The surface this nanobody covers is a stretch of β-strands and the loops around them, where nonpolar side chains lie beside a glutamate, histidines and exposed backbone. It belongs to a WGR domain-containing protein from Fructobacillus.

Target sequence: MANEADIRAIVQTIEPLFKKLHNTLYEIILVDIEKKQTINVFFEWGRIGHATISRQVKAVSYRSEQEKASFLKALKAKTPLPISWQ

Starting nanobody: QVQLVEYGGGSVQAGGYLRLSCVASGSIDSFLYVGWYRQAPGKERELVASITSWDDIYYADSVKGRFTISRDNAKNTVYLQMNSLKPEDTAVYYCAAVPPRRLSKIYWGQGTQVTVSS

The predicted pose of the binder on its target:
Amino acid sequence: MANEADIRAIVQTIEPLFKKLHNTLYEIILVDIEKKQTINVFFEWGRIGHATISRQVKAVSYRSEQEKASFLKALKAKTPLPISWQ
Amino acid sequence: QVQLVEYGGGSVQAGGYLRLSCVASGSIDSFLYVGWYRQAPGKERELVASITSWDDIYYADSVKGRFTISRDNAKNTVYLQMNSLKPEDTAVYYCAAVPPRRLSKIYWGQGTQVTVSS
């Protein structure tokens, strides 16, 4: 399934960036571009109280709301990181 | 808006214990980070313990083995169990929280006094 490949790519791209420093926060931000039926996936991090760094790690296409929901569920299952919509 | 309120402060003798609570309310239903800080008179505010939404826990060396941080997400509450208290633990204790999508934004409580007498 393309969904599994997309999840794997996201996790593999984030892994070297998620250094788990105690003074640094990390999160995944999803941006839904409805006109394109595409979710832009960002990894964001920053020292507490400082400006964040944001890197787009993947763009994921969907054909229905069910596919979007399935992608979110699968991503949540593969990472402990908080995931938020923008 | 987000509001944080600390509970559980008070006065105890050295060797005693206290349990602090940080209760969150308002427009935020989750936090990426909650930290307990303390500030004694004339000193800078220092991080004592923290917990992230992915369960990364930190303790300052001065409290390791004596303090335990935990959370109850259903109640939007973070706890600090303080055991084997020492006079050096005397301070105003503050909770601070960082919400999702606003990693540069820190919300602070008003603080609760902890006094440990010898």

Every structure and binding effect here comes from computation, not measurement. Residues are numbered sequentially along each chain, with no antibody scheme. Each mutant is made from the incumbent, the best binder so far, and compared with it.

We begin with Ser104→Asn in CDR3, where the serine only grazes target Gly49 and His50. Against the target, the Asn104 form is predicted to perform about on a par with the incumbent. The longer side chain also comes near target Ala51 and Thr52, but all these contacts remain marginal, which probably explains the indifference. Ser104 stays.

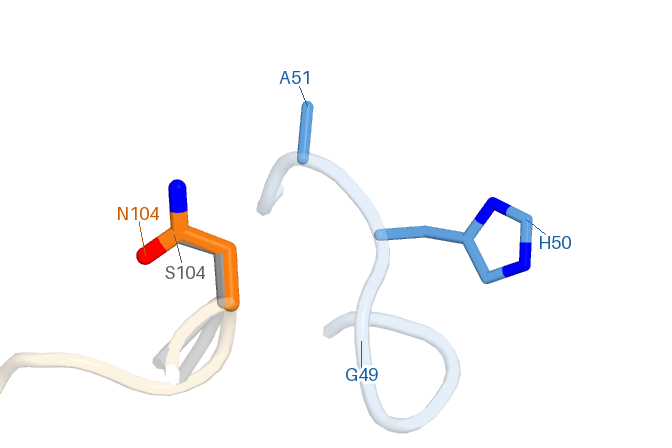
Ser104→Asn beside target Gly49, His50 and Ala51, with the old side chain in gray, the new one in orange and target residues in blue. Each close-up shows one of several predicted models, with close polar atoms joined by dashes; a bond that most other predictions lack is treated as absent in the text.

Ser53→Gln changes a CDR2 residue that just brushes target Pro82. The predicted binding outlook is negative. The mutant cannot be placed reliably on the target, so we have no new contacts to read. Glutamine may need more room than this position offers, and the serine is kept.

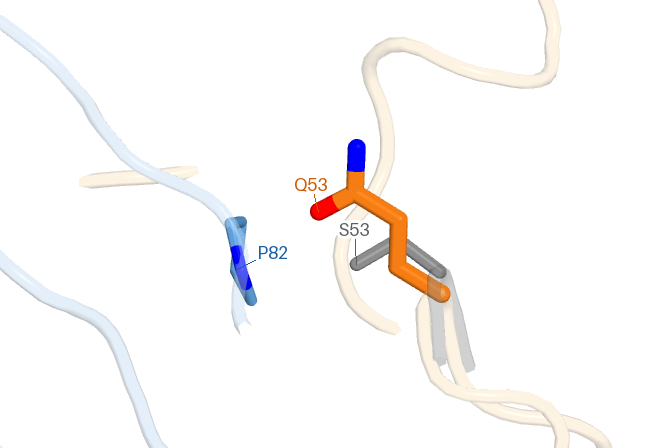
Ser53→Gln near target Pro82.

Leu32→Ile moves the branch point of a CDR1 side chain that rests against target Glu27 and Pro82. When you put isoleucine here, predicted affinity rises. Ile32 keeps both contacts and adds target Leu25. Branching closer to the backbone plausibly sets nonpolar bulk where that leucine can meet it. This mutant becomes the incumbent.

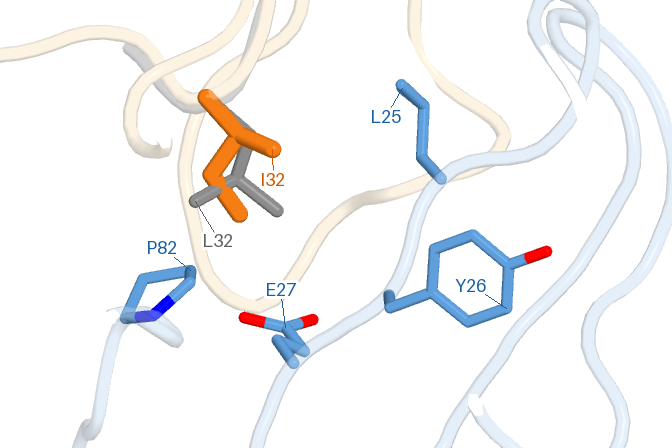
Leu32→Ile with target Leu25, Tyr26, Glu27 and Pro82.

Now pair Ile32→Phe with Trp54→Ile. Ile32 touches target Leu25, Glu27 and Pro82, while Trp54 in CDR2 lies among target Phe18, Leu25, Tyr26, Pro80, Leu81 and Pro82. In simulations of the complex, this mutant is predicted to bind far less favorably than the incumbent. No dependable binding geometry emerges. Phenylalanine may crowd one site, or isoleucine may underfill the other, but the effects cannot be separated. Neither mutation is kept.

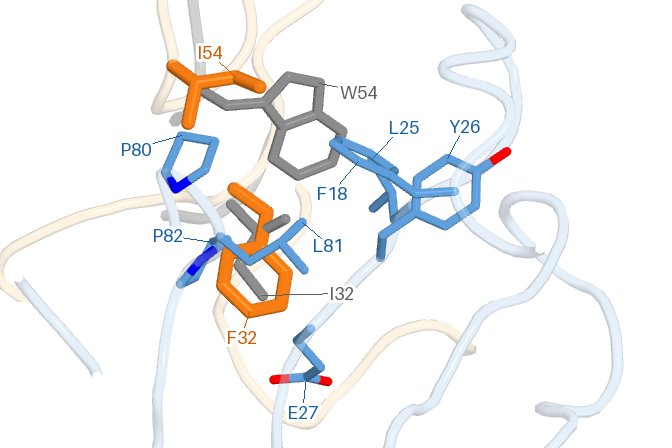
Trp54→Ile and Ile32→Phe among target Phe18, Leu25 to Glu27, and Pro80 to Pro82.

Ile32→Ala and Tyr33→Phe alter CDR1 neighbors that both touch target Leu25. The isoleucine also meets target Glu27 and Pro82, and the tyrosine meets target Ile48. This mutant's engagement with the target is expected to fade sharply. Its position in the complex is too uncertain to assign contacts. Alanine gives up nonpolar surface and phenylalanine lacks a hydroxyl, and either loss could matter. The incumbent stands.

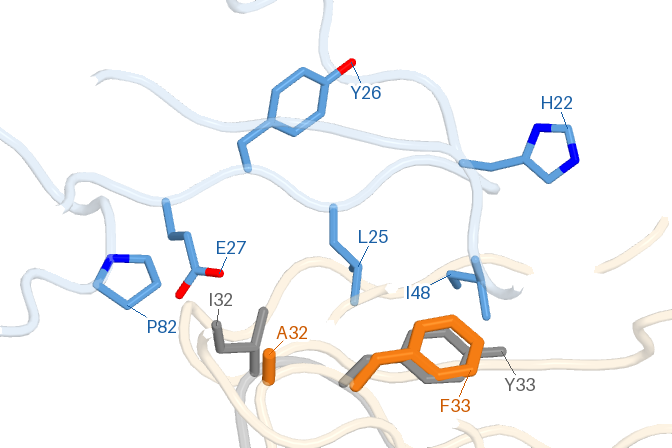
Tyr33→Phe and Ile32→Ala with target His22, Leu25 to Glu27, Ile48 and Pro82.

In CDR3, Arg102→His comes with Leu103→Lys. Arg102 scarcely reaches target Glu27, whereas Leu103 sits against target Leu25, Glu27, Trp45 and Thr52. This form is predicted to perform worse than the incumbent. His102 remains peripheral. Lys103 forms a salt bridge with target Glu27 and a backbone-to-backbone hydrogen bond with target Gly49, and trades target Thr52 for Gly46. Binder Ile32 loses its Glu27 contact. Stripping water from a charged group may cost more than the new bonds repay, although His102 could also contribute. Both mutations are dropped.

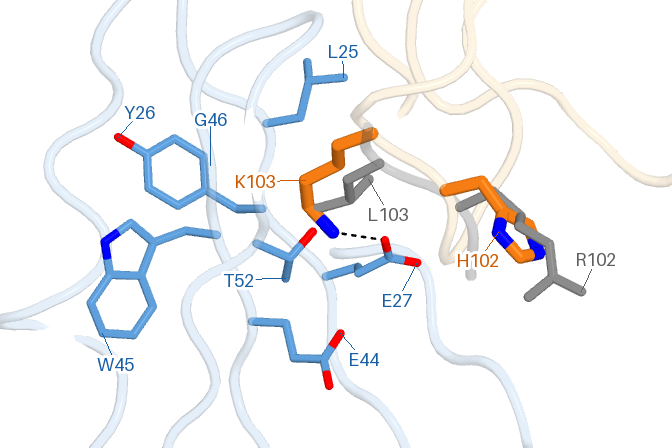
Leu103→Lys and Arg102→His with target Leu25 to Glu27, Glu44 to Gly46, and Thr52.

Tyr58→Asp replaces a CDR2 ring that leans on target His22. The computed outlook for binding is negative. Aspartate hardly reaches the histidine, and binder Trp54 loses touch with target Leu81. The short, charged side chain apparently gives up the ring's packing with little in return, so it is not adopted.

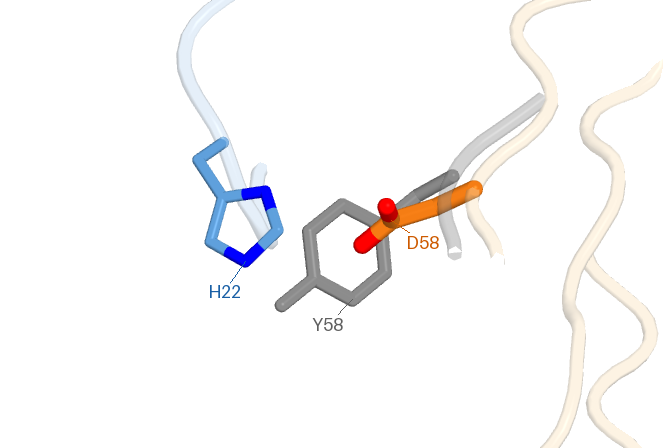
Tyr58→Asp beside target His22.

Leu103→Ile reshapes the side chain lying against target Leu25, Glu27, Trp45 and Thr52. With this mutation in the binder, predicted affinity falls. Ile103 gains target Tyr26 and Gly46 but loses Trp45. Binder Arg101 adds a hydrogen bond to the backbone of target Trp85 and a contact with Gln86, while binder Ile32 loses target Glu27. These mixed changes do not clearly explain the result. Leu103 stays, and we see that a swap favored at one position need not transfer to another.

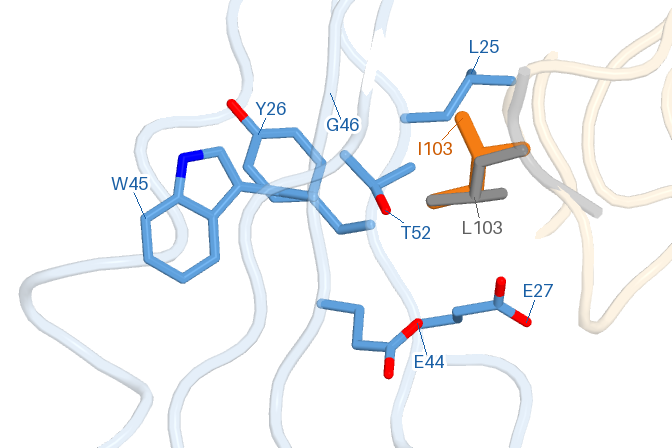
Leu103→Ile with target Leu25 to Glu27, Glu44 to Gly46, and Thr52.

Ile32→Val and Trp54→Tyr each shrink a side chain. The isoleucine touches target Leu25, Glu27 and Pro82, and the tryptophan covers target Phe18, Leu25, Tyr26 and Pro80 to Pro82. In simulations, this mutant is predicted to bind more favorably than the incumbent. Tyr54 keeps all the tryptophan's partners except Leu25 and adds a hydrogen bond to the backbone of target Tyr26. Val32 releases target Glu27, and binder Leu103 releases target Trp45. A ring that both packs and hydrogen-bonds is an attractive explanation, but valine may share the credit. Both mutations enter the incumbent.

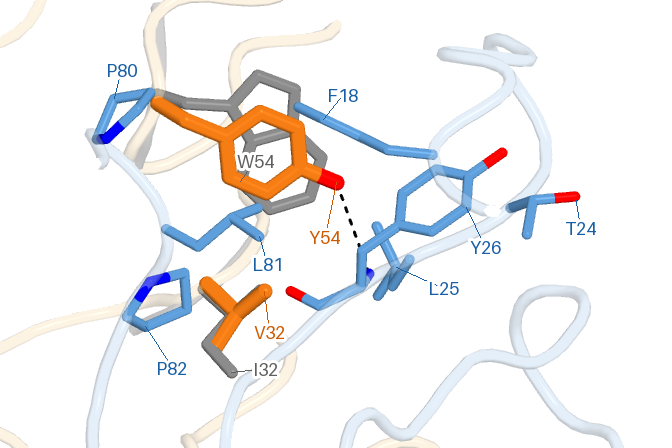
Trp54→Tyr and Ile32→Val among target Phe18, Thr24 to Tyr26, and Pro80 to Pro82.

Tyr58→Asn puts an amide in place of the ring resting on target His22. Engagement with the target is predicted to intensify. Asn58 maintains the contact, and binder Asp56 now hydrogen-bonds to the same histidine. Compare aspartate at position 58, which has nearly the same size: a neutral amide may let Asp56 approach, where a second negative charge would repel it. Asn58 is carried forward.

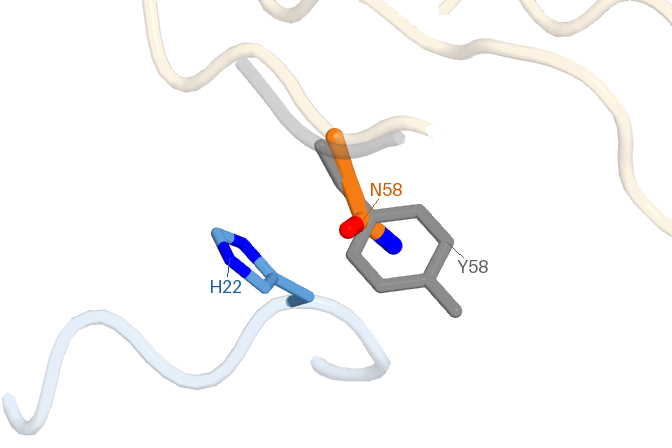
Tyr58→Asn beside target His22.

Ile106→Pro changes a CDR3 residue that lies against the target loop at Ile48 and Gly49. The proline form is predicted to perform far worse than the incumbent. Pro106 retains only Ile48, binder Ser104 takes over the Gly49 contact, and the hydrogen bond from binder Asp56 to target His22 disappears. Proline restricts the backbone and lacks an amide hydrogen, so it may distort CDR3 and shift how the whole binder sits. Ile106 is retained.

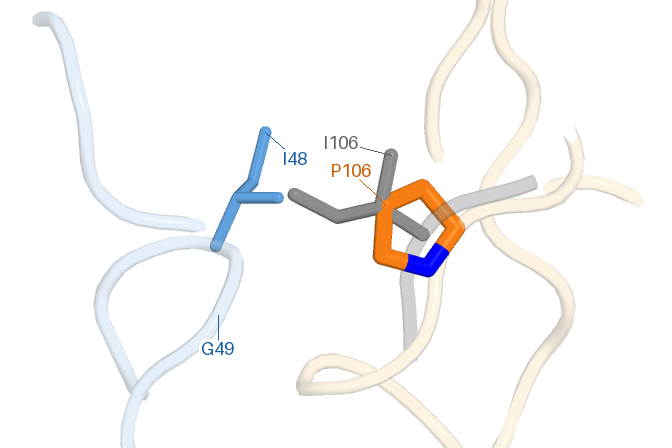
Ile106→Pro beside target Ile48 and Gly49.

Tyr54→Thr acts on the ring that touches target Phe18, Tyr26 and Pro80 to Pro82 and bonds to the Tyr26 backbone. The predicted binding outlook is strongly negative. The calculation settles on no trustworthy arrangement of the complex. Threonine has a hydroxyl too, but probably lacks the reach to make that bond and the breadth to cover the nonpolar patch. Tyr54 stays.

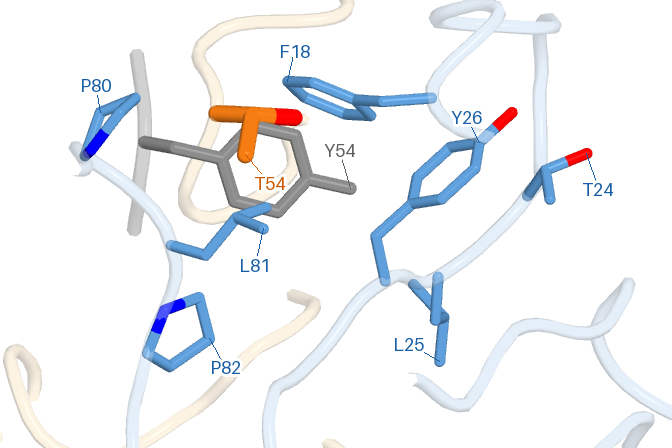
Tyr54→Thr among target Phe18, Thr24 to Tyr26, and Pro80 to Pro82.

Phe31→Leu concerns a CDR1 residue with no persistent contact with the target. When you put leucine here, computed affinity rises. Leu31 makes no lasting contact either, so the interface does not explain the gain, though an effect on the loop's shape is conceivable. Leu31 joins the incumbent.

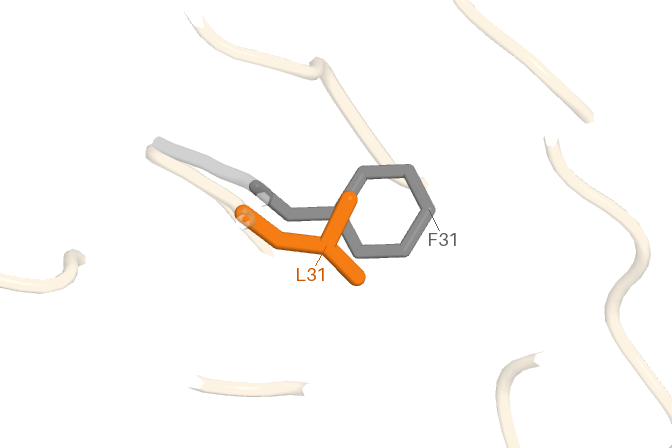
Phe31→Leu, with no target residue near enough to be drawn.

Consider Asn58→Tyr together with Arg101→Gly. Asn58 touches target His22, while Arg101 in CDR3 lies along target Ile29 and Ser84 and makes a backbone hydrogen bond to target Glu27. In simulations, this mutant's computed binding is less favorable than the incumbent's. Gly101 preserves the backbone bond but loses the side-chain contacts. Tyr58 still meets His22, but binder Asp56 loses its bond there, and binder Val32 parts from target Leu25. Reversing the earlier gain at position 58 could account for the decline, so glycine's share is unknown. Neither mutation is kept.

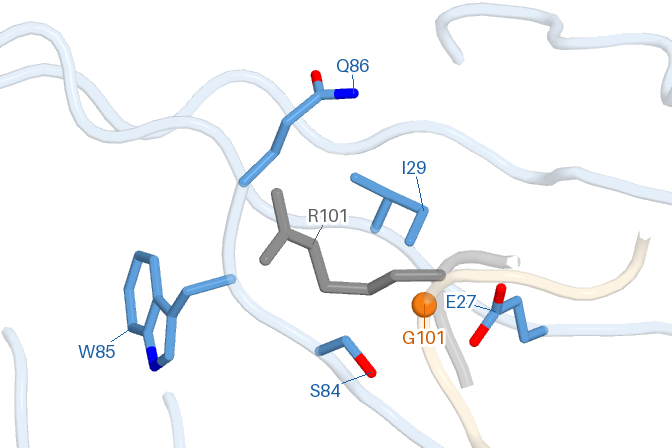
Arg101→Gly with target Glu27, Ile29 and Ser84 to Gln86.

Tyr54→Trp with Asn58→Tyr restores the starting CDR2. Tyr54 occupies the patch around target Phe18 and Pro82 and bonds to the backbone of target Tyr26, and Asn58 adjoins target His22. Engagement is expected to fade. Trp54 regains target Leu25 and Tyr58 keeps the histidine contact, but the Tyr26 hydrogen bond is gone, as is the one from binder Asp56 to His22. Together these bonds seem worth more than the extra aromatic surface. The incumbent is unchanged.

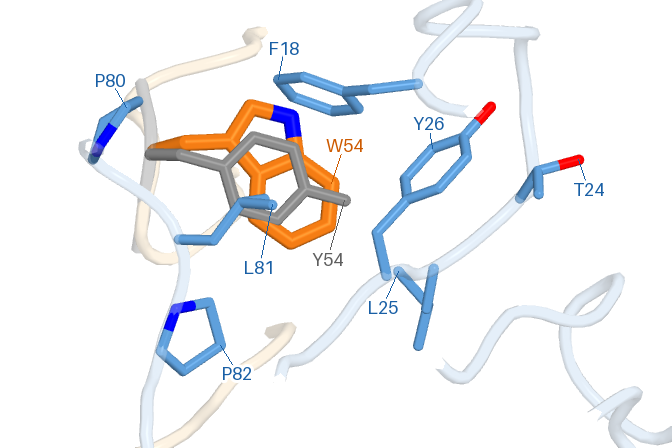
Tyr54→Trp among target Phe18, Thr24 to Tyr26, and Pro80 to Pro82.

Asp56→Gln and Leu103→Tyr span CDR2 and CDR3. Asp56 hydrogen-bonds to target His22, and Leu103 at this stage touches target Leu25, Tyr26, Glu27 and Thr52. This form is predicted to perform far worse than the incumbent. Gln56 exchanges the histidine bond for bonds to the backbone of target Lys20 and Leu21, and rests against Lys20. Tyr103 trades target Tyr26 for Trp45 and Gly46, hydrogen-bonds to Glu27 and makes a backbone-to-backbone bond with Gly49. The added contacts do not explain so large a decline, although fitting larger side chains may impose strain. Both mutations are discarded.

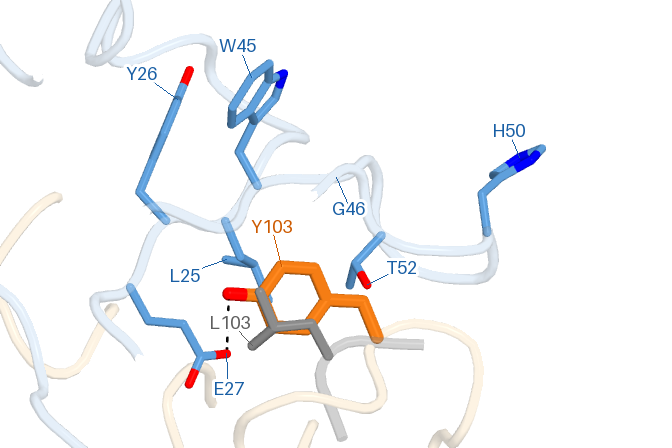
Leu103→Tyr with target Leu25 to Glu27, Trp45, Gly46, His50 and Thr52.

The best design overall carries Phe31→Leu, Leu32→Val, Trp54→Tyr and Tyr58→Asn. It is predicted to bind far better than the starting nanobody, and its interface is modelled with confidence.

Final sequence: QVQLVEYGGGSVQAGGYLRLSCVASGSIDSLVYVGWYRQAPGKERELVASITSYDDINYADSVKGRFTISRDNAKNTVYLQMNSLKPEDTAVYYCAAVPPRRLSKIYWGQGTQVTVSS

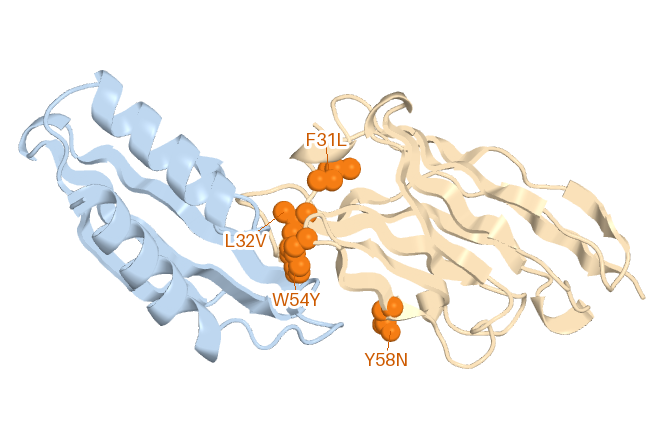
The whole final complex, with the target in pale blue, the binder in pale orange and the side chains that differ from the start as orange spheres.

For this target, the predictions favor nonpolar cover over its Leu25, supplied by binder Val32, Tyr33, Val98 and Leu103. Binder position 32 does well with a compact, β-branched side chain, while leucine remains the choice at 103. Position 54 calls for an aromatic ring against target Phe18 and Pro80 to Pro82, with tyrosine also bonding to the Tyr26 backbone. At target His22, the favored arrangement is a neutral binder Asn58 beside a hydrogen-bonding Asp56. Binder Arg101 and Ile106 extend the interface to target Ile29 and the Ile48 loop, respectively, and binder Leu31 helps for reasons the contacts do not reveal.

In the binder, the predictions argue against glutamine at 53, a small side chain at 54, aspartate at 58, isoleucine at 103 and proline at 106. They also caution against judging by polar bonds alone, since the mutants that bond position 103 to target Glu27, each carrying another mutation, are both predicted to bind less well.